# Designing a minibinder for Segatella copri serine O-acetyltransferase

The target is serine O-acetyltransferase from Segatella copri.

Target sequence: MEVWGTYPMGGVKSCDLAYCKNIGKGFVLMHGFGTVFNSFIKIGNNCTVLHNVTIGAGKNGVPTIGNNVYIGAGAIIIGGITVGNNVSIGAGAIVVEDVPSNTTIVSQKARIILHS

Starting binder: SGFKNFAMMLLKQVLRMTKNKSREEKLQKLLQFRDVVENVLGLSKKETRRIFRKVFKKMGVDFEEFEDELFNN

Predicted structure:
Amino acid sequence: MEVWGTYPMGGVKSCDLAYCKNIGKGFVLMHGFGTVFNSFIKIGNNCTVLHNVTIGAGKNGVPTIGNNVYIGAGAIIIGGITVGNNVSIGAGAIVVEDVPSNTTIVSQKARIILHS
Amino acid sequence: SGFKNFAMMLLKQVLRMTKNKSREEKLQKLLQFRDVVENVLGLSKKETRRIFRKVFKKMGVDFEEFEDELFNN
Repeated sequence: MEVWGTYPMGGVKSCDLAYCKNIGKGFVLMHGFGTVFNSFIKIGNNCTVLHNVTIGAGKNGVPTIGNNVYIGAGAIIIGGITVGNNVSIGAGAIVVEDVPSNTTIVSQKARIILHS
Repeated sequence: SGFKNFAMMLLKQVLRMTKNKSREEKLQKLLQFRDVVENVLGLSKKETRRIFRKVFKKMGVDFEEFEDELFNN
């Protein structure tokens, strides 16, 4: 696999994916612009990752991502955690704890101040 | 020590992602990320404050506006 400029998806470059050796089949990097992976992460089959996603190490290790996981734009997934199978991670979510299979994670609820 | 540059990169992303959000939404994300830097990346509070100050300056964001809520309470 080339260092970069070659991806298993629609011709988008500028992704640090070439250093990852444990990515399963059917990986889709949509708009892979700005997405960064630690080289030691594990990602299962049929995962979709959007732009500006970071999957990286914490002091206690690197993430392991299961199968059929969708990761929305701007999500940050770090640390020695396990994300299960069939998980959807919403845009902008910061994920630092284990995520059970068949779960949808949303970003923290916004609080709107109505006196602008 | 090895996580300082990583934390700086991530904080820049957090600031970009919250640029058009309300002040309260931005503050909540910054509080969450502060905890990540300290607890998941393992940097001290002093190092974390320094990183926030440096990145806010680089990104043109007023650190003093948020400093008390992030670090002085």

All structures and outcomes described here are computed predictions, and none is an experimental measurement.

## 1. E25->M/L41->Y

The starting binder serves as the template, meaning the best design so far. In its helix 2, E25 rests against target A110 and L41 against target I78. The mutant is predicted to be strongly deleterious. No reliable binding pose emerges, so contacts cannot show which change is responsible.

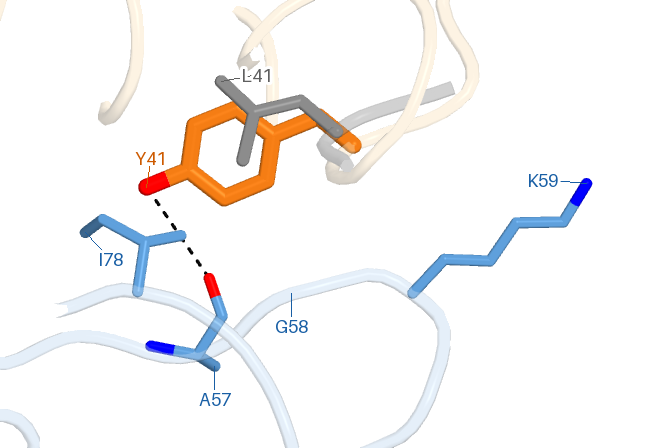
Binder L41->Y near target A57, G58, K59 and I78, with the old side chain gray, the new one orange and target residues blue. Throughout, dashed lines are the polar contacts of just the one model drawn; the text counts only contacts that most of the models share.

## 2. N39->H/G42->A

Binder N39 in helix 2 and G42 in the following loop each graze target K59. The calculation disfavors this pair. H39 remains marginal, while A42 now sits against K59. That added contact does not explain the loss, though the loop may need the backbone freedom of glycine.

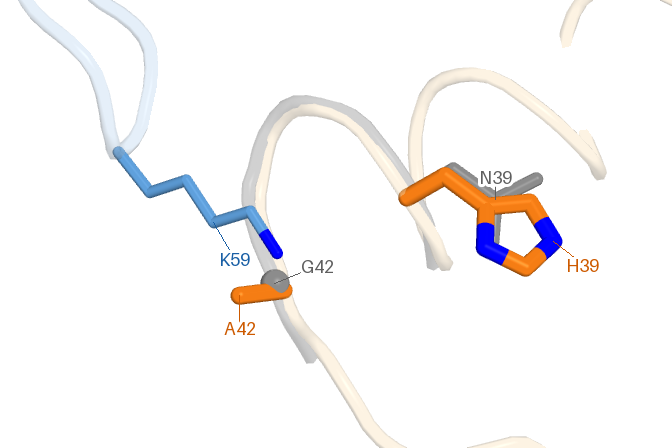
Binder N39->H and G42->A beside target K59.

## 3. V14->M/M17->Y

In binder helix 1, V14 brushes target I76, and M17 lies over target G74 and G92. Weaker binding is predicted. M14 only skims target I94, and Y17 keeps G92 but leaves G74. Binder Q13 also loses its contacts with target G74 and I76, and binder K29 comes off I94. The bulkier side chains probably keep their neighbors from seating properly.

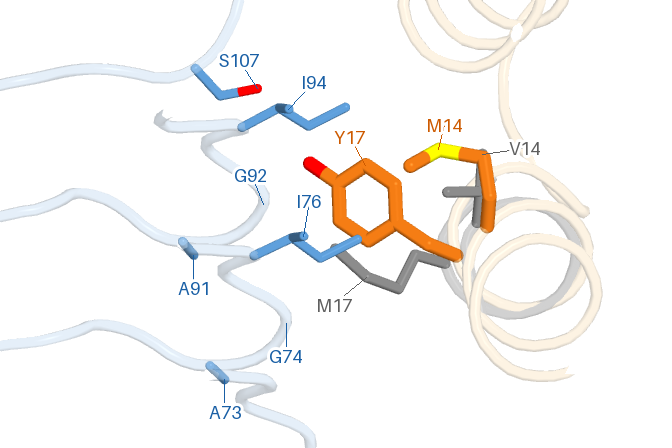
Binder V14->M and M17->Y with target G74, I76, G92 and I94.

## 4. N5->D/Q13->K

Both positions are in binder helix 1. N5 has no lasting target contact, whereas Q13 hydrogen-bonds to the backbone of target N52 and G74 and leans on I76. The changes are predicted to be neutral and are not carried forward.

D5 stays off the target, and K13 finds different hydrogen-bond partners in the target's G34 backbone and T54. These may offset the loss of the glutamine contacts and of binder M17's contact with target G92.

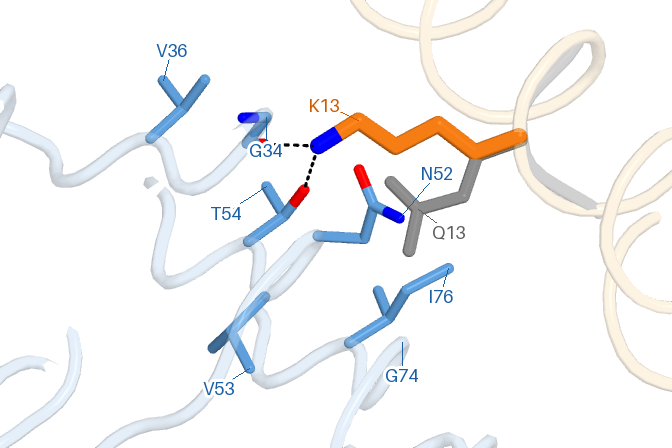
Binder Q13->K with target G34, N52, T54, G74 and I76.

## 5. Q13->M/E24->M

Binder Q13 starts with its bonds to the target's N52 and G74 backbone, and E24 in helix 2 just reaches target R111 and I113. This mutant is predicted to bind much more weakly. M13 lies against target N52 and I76 without hydrogen bonds, M24 has no stable partner, and binder M17 leaves target G92. Methionine is close to glutamine in size, so the missing polar amide is a likely cause, although the change is not tested alone.

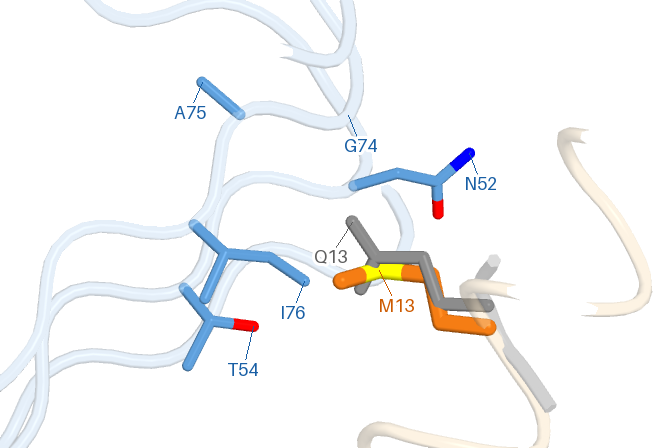
Binder Q13->M among target N52, T54, G74 and I76.

## 6. E24->A/E25->K

In binder helix 2, E24 lightly touches target R111 and I113, and E25 contacts target A110. Replacing them is predicted to destabilize the complex. A24 makes no consistent contact, and K25 merely grazes target Q108. Trading negative charge for positive may be unfavorable near the target's basic K109 and R111.

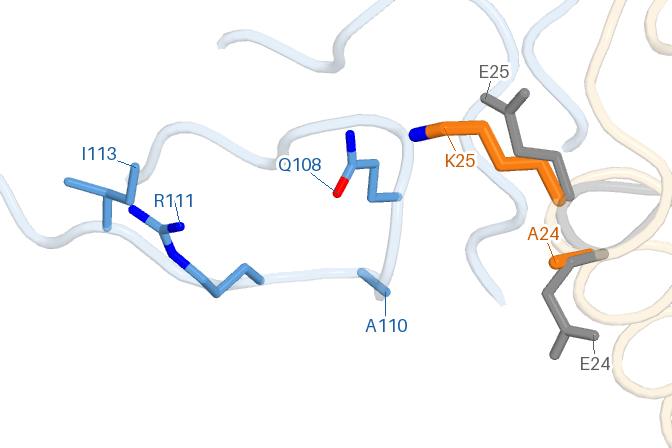
Binder E24->A and E25->K near target Q108, A110, R111 and I113.

## 7. Q32->Y/V40->Y

Binder Q32 in helix 2 rests on target I94. Farther along, V40 fits against target I78 and V96 and shares a main-chain hydrogen bond with target K59. The calculation strongly disfavors the tyrosines.

Y32 contacts target I94 and Q108. Y40 keeps K59 and V96 and hydrogen-bonds to target E97, but it loses I78, and the binder shifts position. The ring may be too large for the space valine fills, and the new contacts apparently do not compensate.

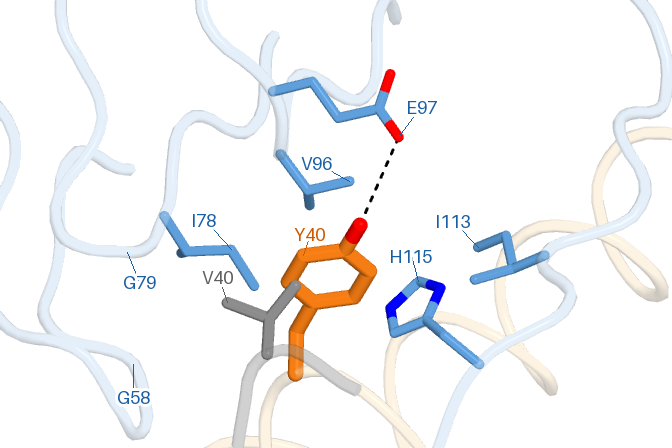
Binder V40->Y with target I78, V96 and E97.

## 8. F33->L/I51->V

Neither binder F33 in helix 2 nor I51 in helix 3 has a persistent target contact. The pair is predicted to be beneficial, and this mutant becomes the template.

L33 and V51 also lack steady contacts. Elsewhere, binder L10 gains target I78, while binder M17 and K29 stop packing against target G92 and I94, respectively. These shifts do not clearly explain the gain. Smaller hydrophobic residues may let the binder's helices settle together differently.

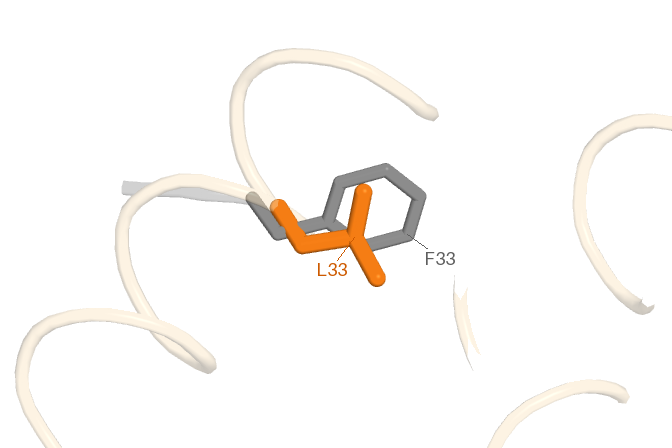
Binder F33->L, with no target residue close enough to be drawn.

## 9. Q13->I/Q28->A

In the new template, binder Q13 hydrogen-bonds to target T54 as well as the N52 and G74 backbone, and still touches I76. Binder Q28 in helix 2 skims target K109. Much weaker binding is predicted for the mutant. I13 has only a faint contact with T54, as does A28 with target R111. The likely problem is that isoleucine has neither glutamine's reach nor its polar tip.

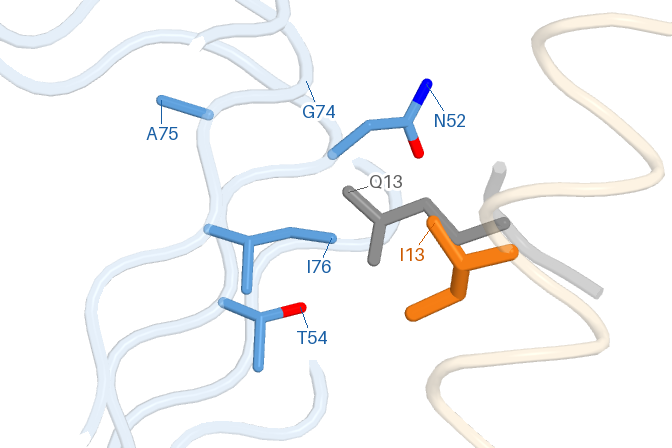
Binder Q13->I near target N52, T54, G74 and I76.

## 10. Q13->H/V40->I

Binder Q13 bonds to target N52, T54 and G74, while binder V40 engages target K59, I78 and V96. Together the changes are predicted to be highly deleterious. H13 fits against N52, G74 and I76 but hydrogen-bonds only to the G74 backbone. I40 keeps all of valine's contacts. A rigid ring probably cannot reproduce the amide's bonding geometry, though crowding by I40 could also contribute.

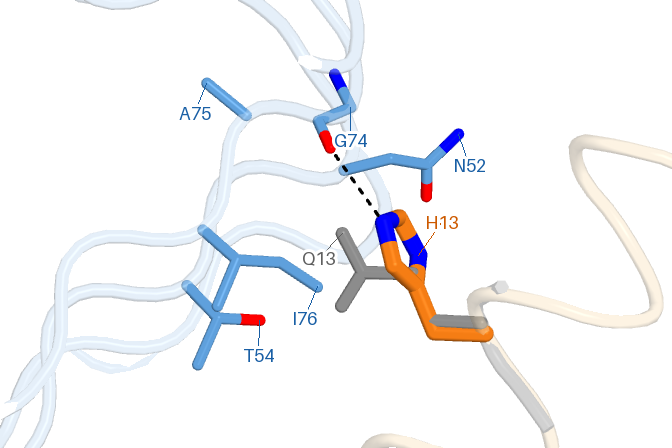
Binder Q13->H with target N52, T54, G74 and I76.

## 11. E24->D/V36->A

In helix 2 of this template, E24 has no regular target partner, and V36 sits against target V96. The mutant is predicted to bind more tightly and takes over as the template.

D24 stays free of the target, and A36 lightly touches target I78, I94 and V96. Binder L10 and Q32 lose their packing against I78 and I94, respectively, so added contact does not explain the gain. Alanine favors helices and may fit more easily over this hydrophobic patch, but its effect cannot be separated from that of D24.

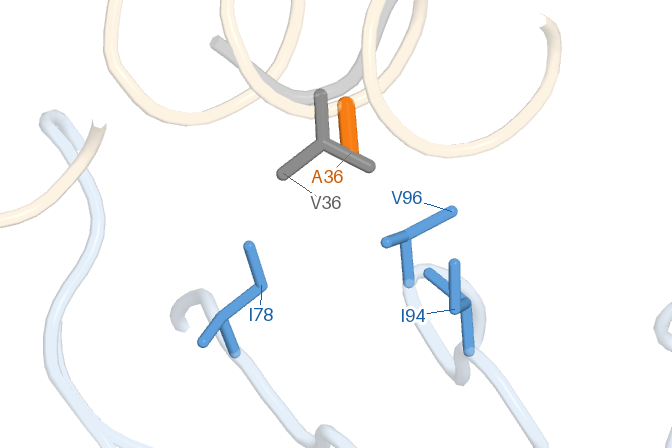
Binder V36->A facing target I78, I94 and V96.

## 12. F6->W/V40->I

Binder F6 in helix 1 covers target strand residues T54, G56 and I78, and binder V40 meets target K59, I78 and V96. These changes are predicted to destabilize the complex severely. W6 keeps T54 and G56, reaches target V36 and hydrogen-bonds to the target's A57 backbone, but gives up I78. I40 again preserves valine's contacts. Losing I78 may matter, yet both mutants containing I40 fare very poorly, so tryptophan cannot take all the blame.

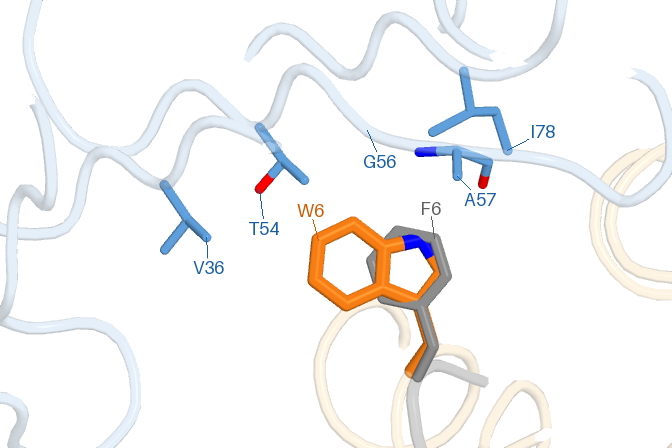
Binder F6->W with target V36, T54, G56, A57 and I78.

## 13. F6->Y/Q13->T

Binder F6 lies across target T54, G56 and I78, and binder Q13 bonds to target N52, T54 and G74. The combination is heavily disfavored by the calculation. Y6 keeps the same partners, and binder M17 gains target A73, but T13 simply rests on G74. Threonine is polar but probably too short to make glutamine's hydrogen bonds. A cost from the tyrosine hydroxyl is also possible.

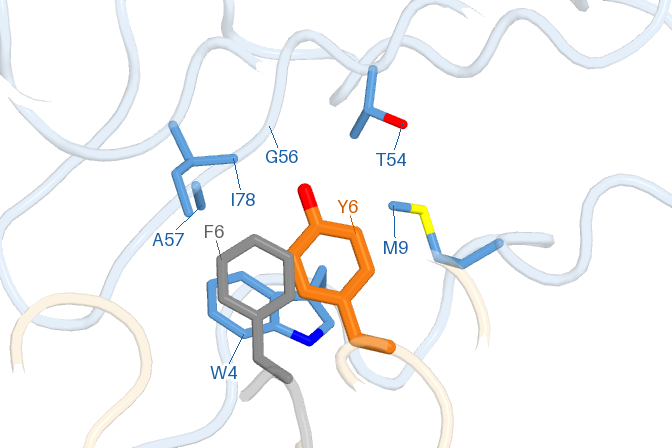
Binder F6->Y over target T54, G56 and I78.

## 14. K29->H/L41->R

In binder helix 2, K29 hydrogen-bonds to the backbone of target G92, and L41 loosely borders target A57, G58, K59 and I78. The predicted effect is strongly deleterious. The binder cannot be placed with confidence, so any explanation is tentative. Histidine may fall short of G92, and arginine would bring positive charge close to K59.

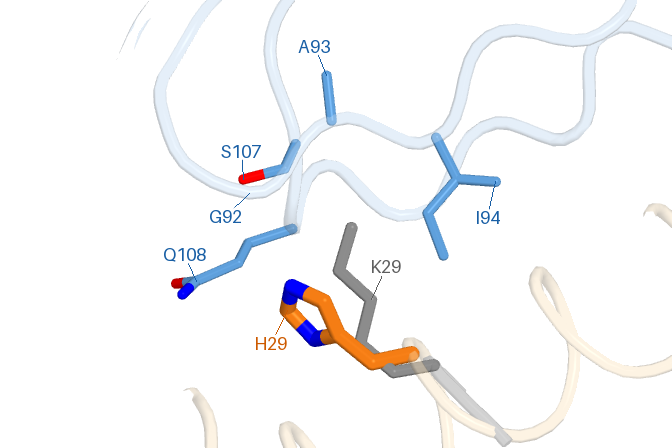
Binder K29->H near target G92, I94 and S107.

## 15. F3->W/L33->A

Binder F3 in helix 1 lies along the target loop of A57, G58 and K59, while binder L33 now brushes target I94. The mutant is predicted to bind more weakly. W3 keeps the loop contacts and adds target G10, and A33 still grazes I94, so the contacts offer no clear explanation. Alanine may leave a gap within the binder, or the larger ring may fit less comfortably.

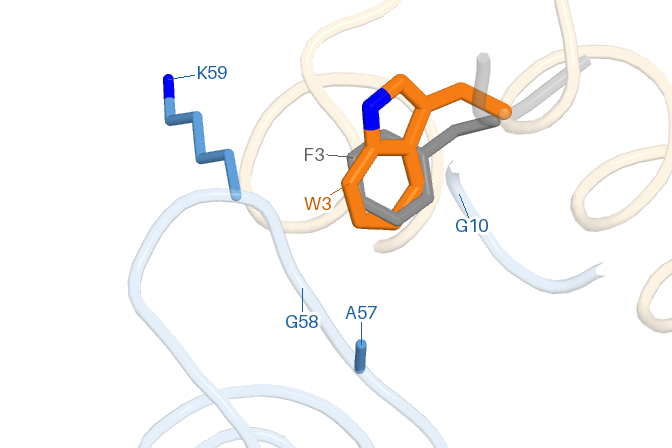
Binder F3->W with target G10, A57, G58 and K59, the old binder overlaid on the new pose.

## 16. F6->T/Q13->E

Binder F6 contacts target T54, G56 and I78, and binder Q13 has its hydrogen bonds to target N52, T54 and G74. The calculation disfavors this mutant. T6 loses steady contact, and E13 touches N52 without hydrogen bonding, although binder K29 regains target I94. Threonine likely covers too little surface, and charged glutamate cannot donate a hydrogen bond to a backbone carbonyl.

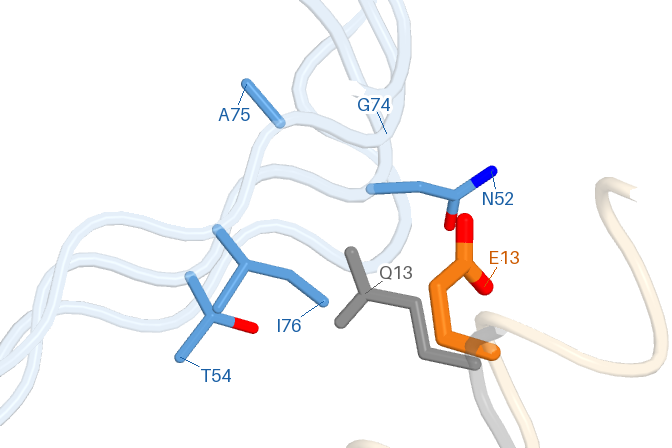
Binder Q13->E near target N52, T54, G74 and I76.

## 17. Q13->R/L33->Y

Binder Q13 engages target N52, T54, G74 and I76, while binder L33 just reaches target I94. The changes are predicted to be deleterious. R13 bonds to the backbone of target G34 and N52, and Y33 remains marginal. Binder K29 picks up I94, but binder F6 loses target G56. Unlike the lysine tried earlier, arginine makes no bond to T54, which may matter, as may the added bulk of Y33.

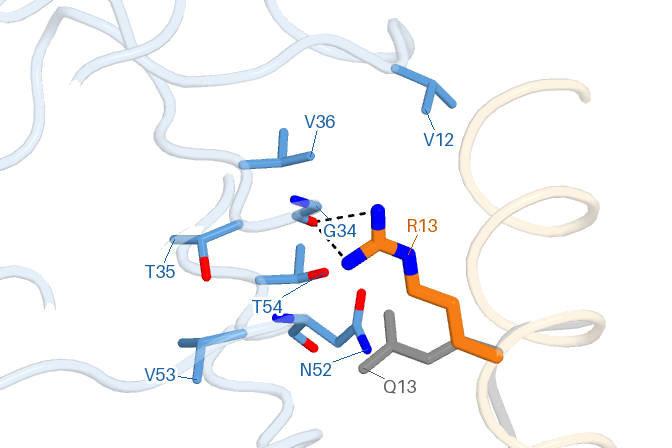
Binder Q13->R with target G34, N52 and T54.

## 18. L10->Q/L41->M

Binder L10 in helix 1 nestles against target T54 and I76, and binder L41 skirts target A57 to K59 and I78. A large destabilization of the complex is predicted. Q10 keeps leucine's partners and hydrogen-bonds to T54, while M41 remains peripheral. However, binder Q13 loses T54 and I76, and binder F6 loses target G56. The new amide may compete with Q13 for T54 while paying a price for burial beside hydrophobic I76.

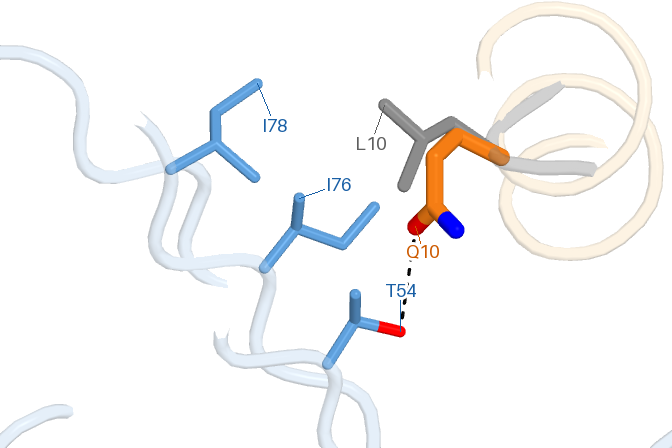
Binder L10->Q with target T54, I76 and I78.

## 19. F6->N/A36->E

Binder F6 covers target T54, G56 and I78, and binder A36 sits lightly over target I78, I94 and V96. This mutant is predicted to bind far more weakly. There is no dependable pose to inspect. Removing an aromatic contact and pointing a charge at a hydrophobic patch could each be costly.

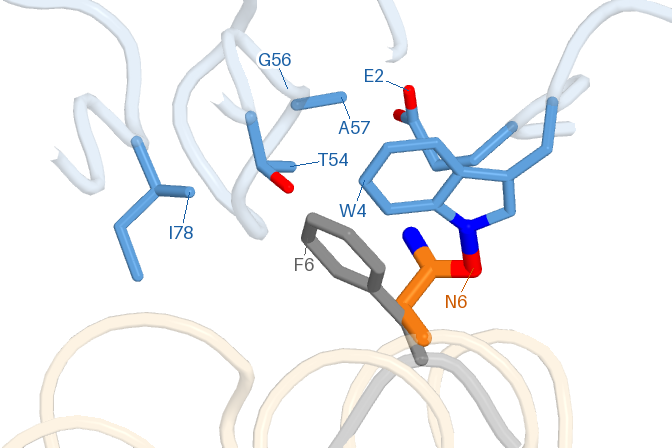
Binder F6->N near target T54, G56 and I78.

## The final design and what the predictions favor

The best design is mutant 11, which carries F33->L/I51->V and E24->D/V36->A. The calculation strongly favors it over the starting binder, and its interface is predicted with confidence.

Final binder: SGFKNFAMMLLKQVLRMTKNKSRDEKLQKLLQLRDAVENVLGLSKKETRRVFRKVFKKMGVDFEEFEDELFNN

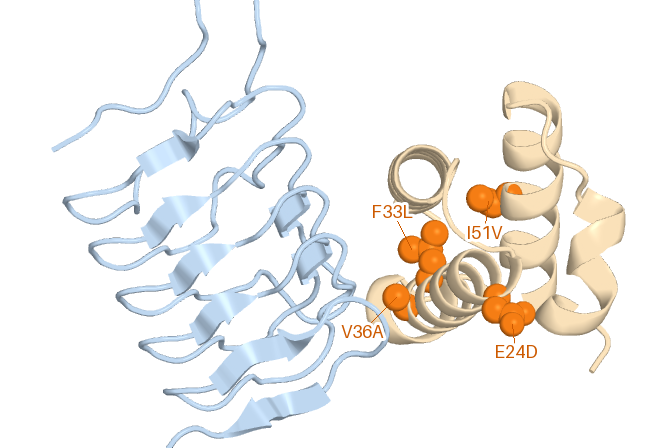
The whole final complex, with the target pale blue, the binder pale orange and side chains that differ from the start as orange spheres.

Because every mutant combines changes, preferences at single positions are inferences. On binder helix 1, the predictions favor phenylalanine at position 3 against the target's A57 to K59 loop, phenylalanine at 6 over target T54, G56 and I78, leucine at 10 against target T54 and I76, and flexible methionine at 17 on target G74. Position 13 suits a long hydrogen-bond donor, with glutamine linking target T54 and the N52 and G74 backbone. Of its replacements, only lysine appears in a mutant predicted to be neutral.

On binder helix 2, the predictions favor lysine at 29 to reach the target's G92 backbone, a small nonpolar residue at 36, and valine at 40, which fits against target I78 and V96 while its main chain bonds to target K59.

The predicted gains come from smaller side chains at the edge of the interface or away from it. The calculation argues against larger aromatics at binder positions 3, 6, 17 and 40, polar or charged replacements at 6, 10 and 36, and short or nonpolar residues at 13, even when the replacement makes a new contact.